# Interface edits in a minibinder against a baseplate J/gp47 family protein

Target, a baseplate J/gp47 family protein from Gammaproteobacteria: EVVLTVLSREGDGTAEKDLLDVVEKALNSENVRPVADRLTVRSAEIIPYRVEATIFLYPGPEAEPVMAAAKASLQNYIASQTRLGRDIRRSAIFAALHVEGVQRVELASPLADVVLNKTQAASCTQWSVTNGGTDE

Starting minibinder, 66 residues: SSERERRRERLLRMIVRTMRAIRQAARDGDEERIAALIRRLEMLFQMLAAAMGPAGDYEIYVQYRQ

The two are predicted to dock like this:
């Protein structure tokens, strides 16, 4: 038996039924020579997670650019990890948020790494990055 | 329309041929050949998905189970 796991780049990653149906029909209806193969086509299992973080900035006149850079970096990490079997690691989130100007990062969620196999993909359902103030 | 359709047909024929080869390799107990054919099948399905829509919209993982 051959099992096909499909991840869409749209929405939460769930593959559209139309794509799955087209593939199954094509393999079954184009049978000039008999092919009685067992092919199962399924969507990836989507594992939701949230990111809730507070960052503390070194003293300085421009908190907004630092906050914007940290948020952009986190969004890039989230996008890069929306792939089959790509874990979500707390250490990588810390690294993404620790842009120039950040003194430290406190991460409230996720509480643990999200570890996935090749039939699963993580989907970030909500993220927030809060300015915790300045610290030296 | 006809070139994209011909590519899809060619890919589907290659996919069928590869699936038959996997079945034969399984009968032979040739685990190394099964693994190689599965990687080929992943590539073929990735190409088929690209031929059906915008490139890179889908990621595909293929497994063999007895």

The site combines a strand at the start of the target chain with a largely hydrophobic helical face that includes target L19, V22 and A26. The binder's C-terminal strand pairs with the target strand through backbone hydrogen bonds, and its two helices pack alongside.

All structures and binding effects described here are computational predictions, not measurements. Each mutant is built from and compared with the template, the best design up to that point.

## 1. R23H/F45L

In simulations of the complex, R23H/F45L is predicted to bind less favorably than the template. Binder R23 only grazes target V35, whereas H23 rests against target R38. On helix 2, binder L45 keeps the phenylalanine's contact with target L4 but offers less hydrophobic surface, a possible source of the loss.

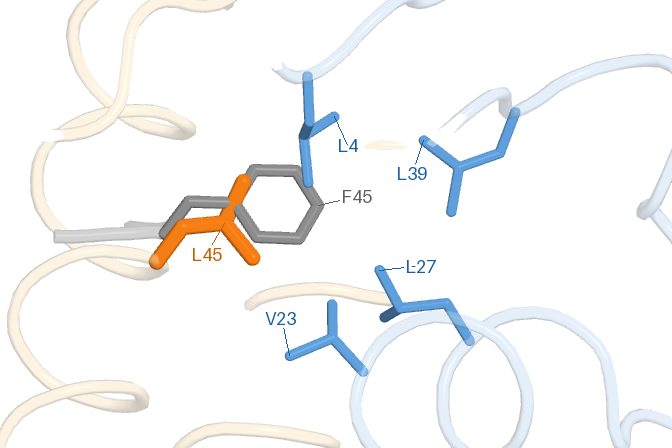
F45L beside target L4, V23, L27 and L39, with the old side chain gray, the new one orange and target residues blue. These views use one predicted model apiece and draw its polar contacts as dashes; a bond that most other predictions lack is treated as absent in the text.

## 2. V16K/Y64F

V16K/Y64F yields a binder predicted to grip the target less firmly. On helix 1, binder K16 reaches further than valine, packing against target L27 and forming a salt bridge with target E30. Either ring at binder position 64 only brushes target E1 and V2. Binder G56 loses its backbone hydrogen bond to target R9, which may offset the gains.

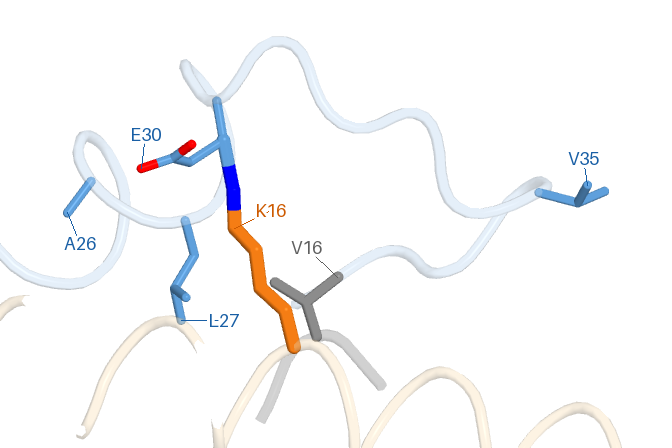
V16K beside target A26, L27, E30 and V35.

## 3. E59V/Y61K

The E59V/Y61K mutant is expected to bind less strongly. Both strand positions keep their backbone pairing, but valine gives up the glutamate's salt bridge with target R83 and hydrogen bond to the backbone of target L84. Binder Y61 lies against target K118 and T119, whereas lysine brings a like charge near K118. Both edits plausibly worsen the charge match.

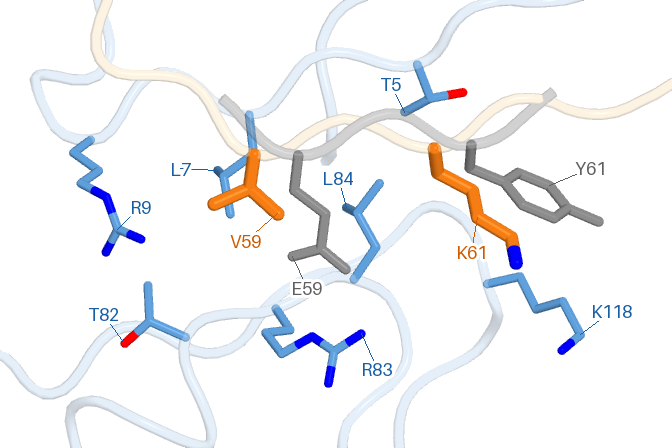
E59V/Y61K among target T5, L7, R83, L84 and K118.

## 4. V16R/M19V

In complex with the target, V16R/M19V is computed to bind far more favorably, and it becomes the template. Binder R16 packs against target L27, which valine scarcely reaches, while V19 largely gives up the methionine's contacts with target V2 and L39. Elsewhere, binder L12 gains target V22 and V23, and binder I15 gains target V23. The paired edits appear to seat helix 1 better on the target helix.

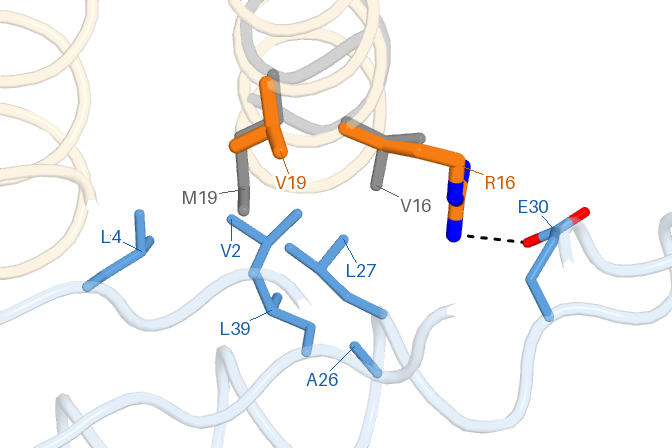
V16R/M19V near target V2, L27 and L39, with the old binder superimposed on the new pose.

## 5. F45G/Y61D

F45G/Y61D gives a much weaker predicted grip. In this template, binder F45 sits among target V6, V23 and V41. Glycine removes that packing and may also destabilize helix 2. Binder D61 keeps its backbone pairing and its contact with target K118 but loses target T119. The helix 1 contacts with target V22 and V23 also disappear.

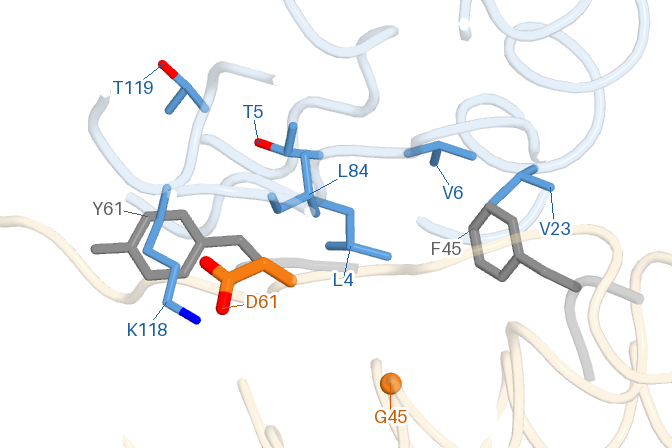
F45G/Y61D with target T5, V6, V23, K118 and T119.

## 6. L12F/R16F

The L12F/R16F mutant is predicted to bind less strongly. Binder F12 covers target V22, V23 and A26, as leucine does. Binder F16 trades the arginine's contact with target L27 for the target loop at V32, R33 and P34, and binder I15 moves from target V23 to L27. The bulky rings may shift helix 1 from its better position.

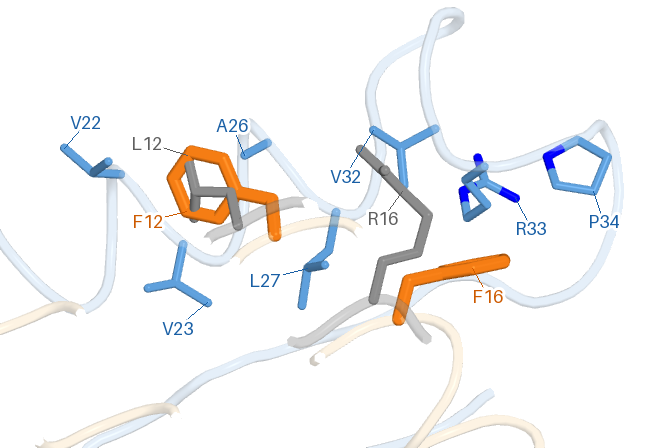
L12F/R16F beside target V22, V23, A26, L27, V32, R33 and P34.

## 7. R16I/M52Y

Simulated with the target, R16I/M52Y is predicted to bind less favorably than the template. Binder I16 retains target L27 and adds A26 and E30. On helix 2, however, binder M52 spans target D18, L19 and V22, and the stiffer tyrosine keeps only V22. Binder A49 also loses target L19, so poorer coverage of that leucine may contribute.

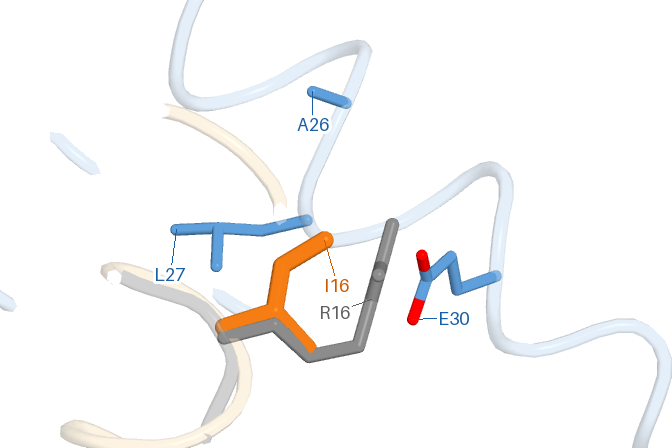
R16I beside target A26, L27 and E30.

## 8. V19F/Y61D

V19F/Y61D yields a binder computed to hold the target far less firmly. Binder F19 replaces the valine's marginal contacts with packing against target V2, L27 and L39, but helix 1 loses target V22 and V23. Binder D61 again loses target T119. Mutant 5 shares both Y61D and these losses, which casts suspicion on the aspartate, although it is never tested alone.

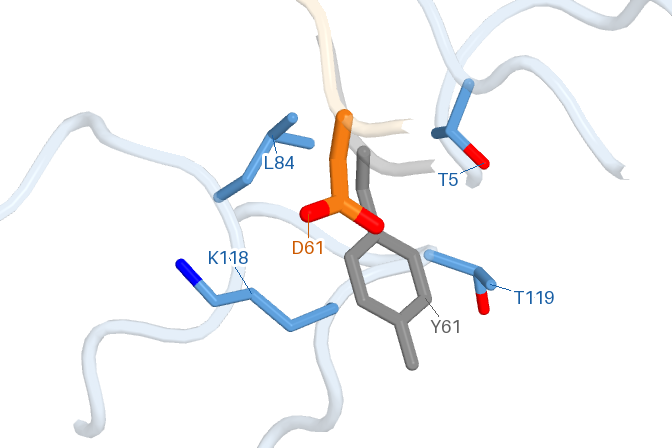
Y61D beside target T5, L84, K118 and T119.

## 9. A49S

The A49S mutant is expected to bind much less strongly. On helix 2, binder A49 touches target L19, while serine makes no lasting contact. Binder L12 and I15 also lose their hold on the target V22–V23 patch, despite new contacts elsewhere. In this template, a hydroxyl at a hydrophobic contact seems enough to alter the pose.

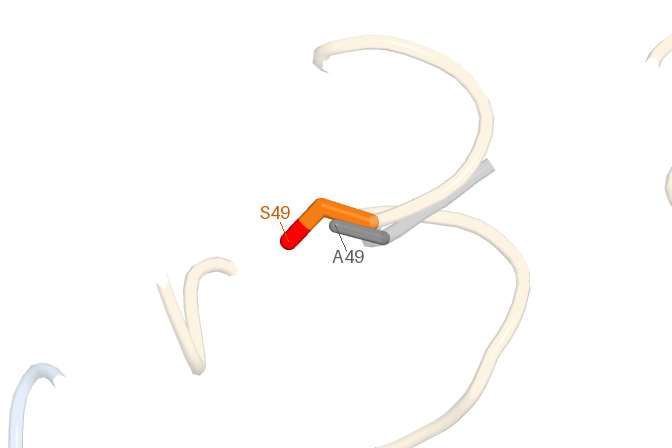
A49S with the old binder superimposed on the new pose and no target residue near enough to draw.

## 10. Y64E

In simulations, Y64E is predicted to bind more favorably, and it is carried forward. Near the end of the strand, binder Y64 only skims target E1, whereas glutamate packs against target V2. No salt bridge appears, so the gain may come from the side chain's aliphatic portion fitting against the valine. Binder L41 loses its contact with target L4.

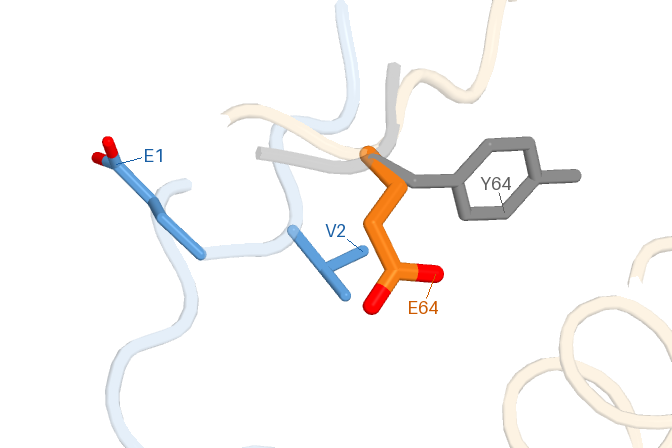
Y64E beside target E1 and V2.

## 11. R20K/A55Q

R20K/A55Q loosens the predicted grip. Binder R20, on helix 1, donates a hydrogen bond to the backbone of target R33, while lysine, shorter and lacking the guanidinium group, finds no stable partner. In the binder loop, A55Q merely swaps a glancing contact with target E10 for one with E16. The lost hydrogen bond is the likelier cause.

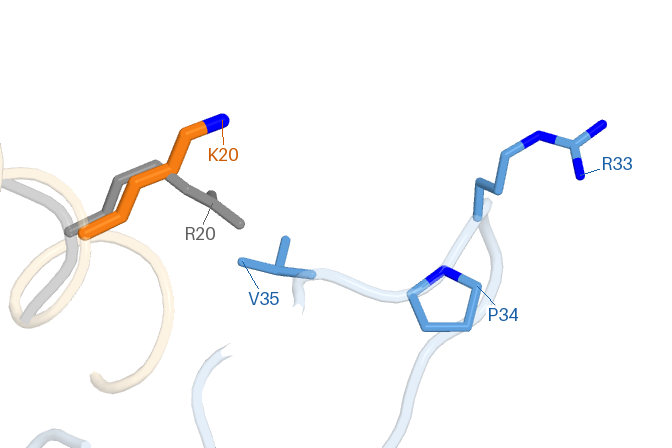
R20K beside target R33, P34 and V35.

## 12. R16V/V19M

The R16V/V19M mutant is predicted to bind far less strongly. Reversing mutant 4 removes the packing of binder R16 against target L27, V32 and V35, leaving only faint contacts. Binder position 19 switches from target V35 to L27 and L39. Binder I15, F45 and A49 lose target V23, V6 and L19, respectively, suggesting that this pair influences how both helices sit.

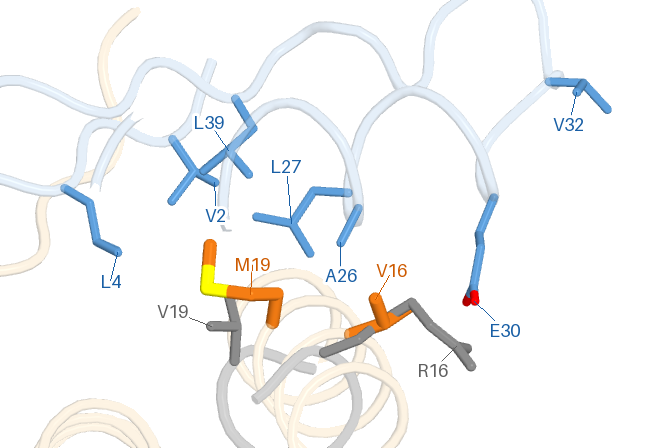
R16V/V19M among target A26, L27, E30, V32 and L39.

## 13. G53H

In complex with the target, G53H is computed to bind less favorably than the template. Binder G53, in the loop after helix 2, has no persistent contact, whereas histidine meets target E16 and hydrogen-bonds to target D18. Helix 1 gains target V2 and L39, but binder I15 loses target V23 and binder R16 loses target V32. Glycine may permit a turn that positions the helices better.

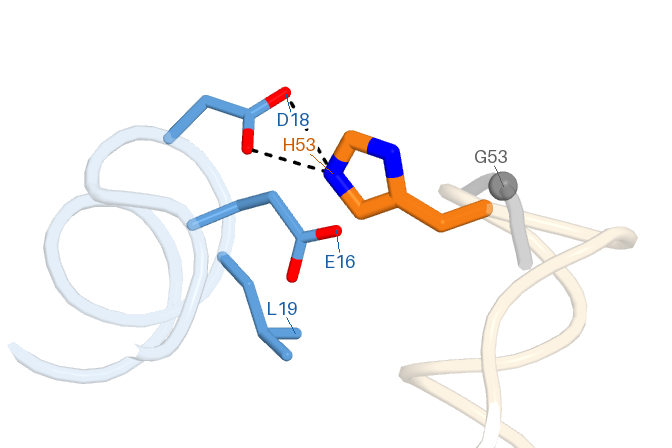
G53H near target E16, D18 and L19, with the old binder superimposed on the new pose.

## 14. A55P/E64F

A55P/E64F yields a binder predicted to grip more firmly, and it becomes the template. The contacts do not explain the gain, since binder position 55 still grazes target E10 and binder position 64 still rests on target V2. Proline may stiffen the loop, and phenylalanine may suit the nonpolar valine, but neither edit is isolated.

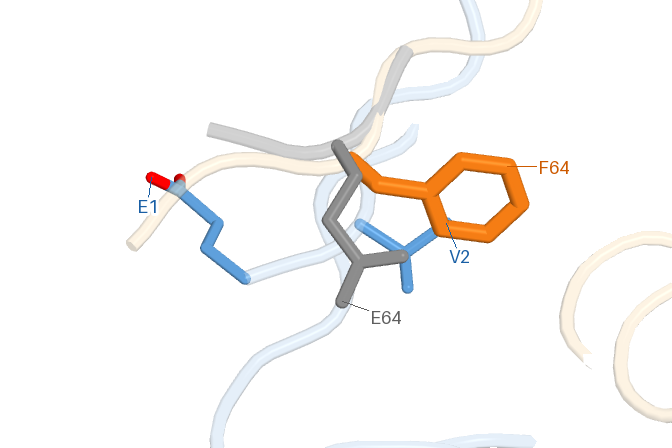
E64F beside target E1 and V2.

## 15. A49S

On this template, A49S is expected to bind about as strongly, and it is not retained. Binder S49 now preserves the alanine's contact with target L19. The contrast with mutant 9 suggests that the intervening edits at binder positions 55 and 64 make the pose more tolerant of a small polar group.

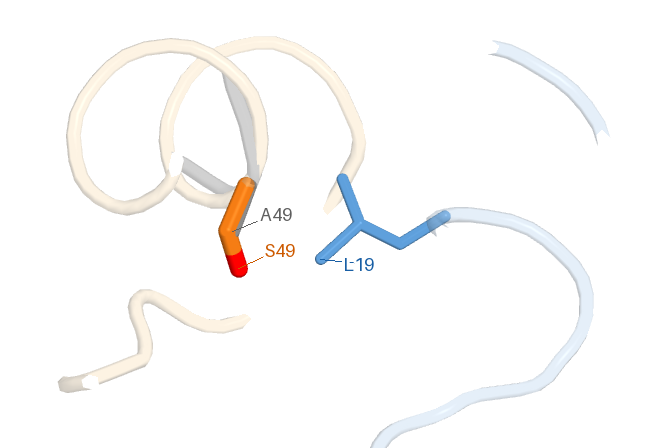
A49S beside target L19.

## 16. I15Q/L48Y

When modelled with the target, I15Q/L48Y is predicted to bind far less favorably. The mutant cannot be placed reliably, so its contacts are unknown. In the template, binder I15 lies against target V23 and L27, and binder L48 against target L19. A polar amide and a larger ring plausibly fit this hydrophobic face poorly.

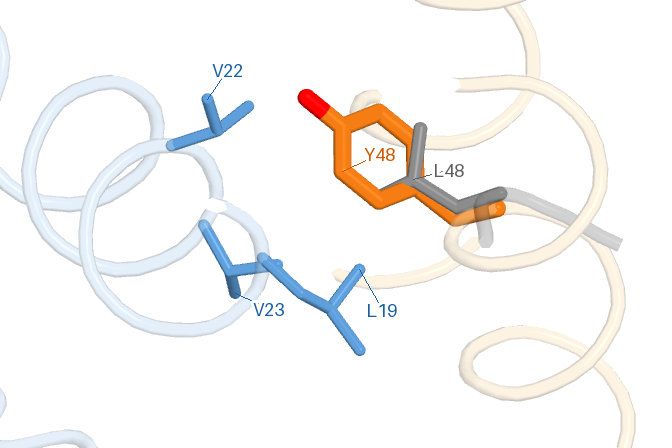
L48Y near target L19, V22 and V23, with the mutant superimposed on the template's pose.

## 17. R8K

R8K gives a binder predicted to grip about as firmly as the template, and it is not carried forward. Neither side chain at this helix 1 position engages the target consistently, and the positive charge is conserved, which fits the neutral outcome.

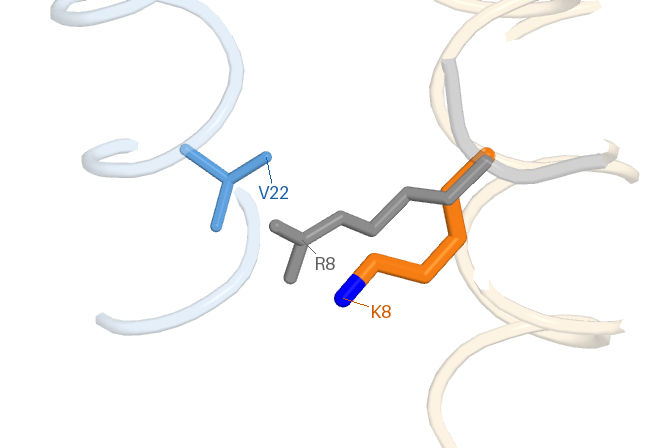
R8K near target V22.

## 18. F64W

The F64W mutant is predicted to bind less strongly. Both rings sit against target V2, so the contacts offer no explanation. The larger indole may be harder to accommodate while reaching no additional partner.

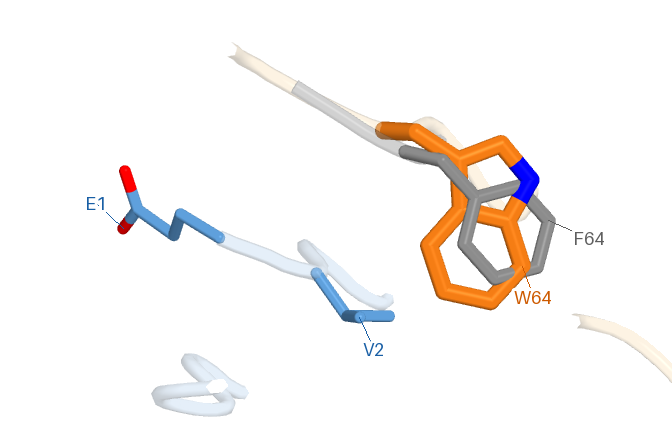
F64W beside target E1 and V2.

## The resulting design and what the target favors

The best design is mutant 14: SSERERRRERLLRMIRRTVRAIRQAARDGDEERIAALIRRLEMLFQMLAAAMGPPGDYEIYVQFRQ

It carries V16R/M19V/A55P/Y64F relative to the start and is predicted to bind far more strongly, with a confidently modelled interface.

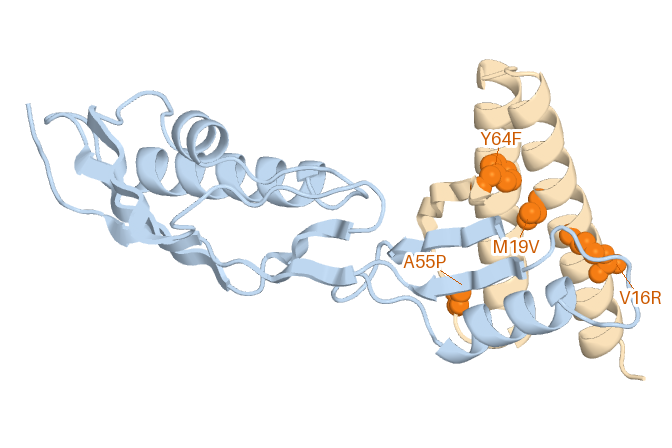
The final complex, with the target pale blue, the binder pale orange and side chains that differ from the start as orange spheres.

The predictions favor a paired strand supported by two closely fitted helices. Binder D57, E59, Y61, Q63 and R65 form backbone hydrogen bonds with target R9, L7, T5, V3 and E1, respectively. The favored side chains are glutamate at binder position 59, beside target R83 and L84, and tyrosine at 61, against target K118 and T119. At binder position 64, facing target V2, glutamate outperforms tyrosine and phenylalanine outperforms tryptophan. Phenylalanine's gain over glutamate is seen only together with binder P55.

On the helices, the predictions favor hydrophobic residues at binder L12, I15, F45, L48 and M52, with a small residue at 49, covering target L19, V22, V23, A26 and L27. Binder R16 and the compact V19 are favored as a pair, along with R20 to reach the backbone of target R33 and glycine at binder position 53.

The predictions argue against a charged residue at binder position 61, a smaller one at 45, a polar one at 15 and aromatic rings at 12, 16, 19, 48 or 52, although all of these come from paired edits. They also disfavor buying a new local contact at the cost of the packing of helix 1 against target V23.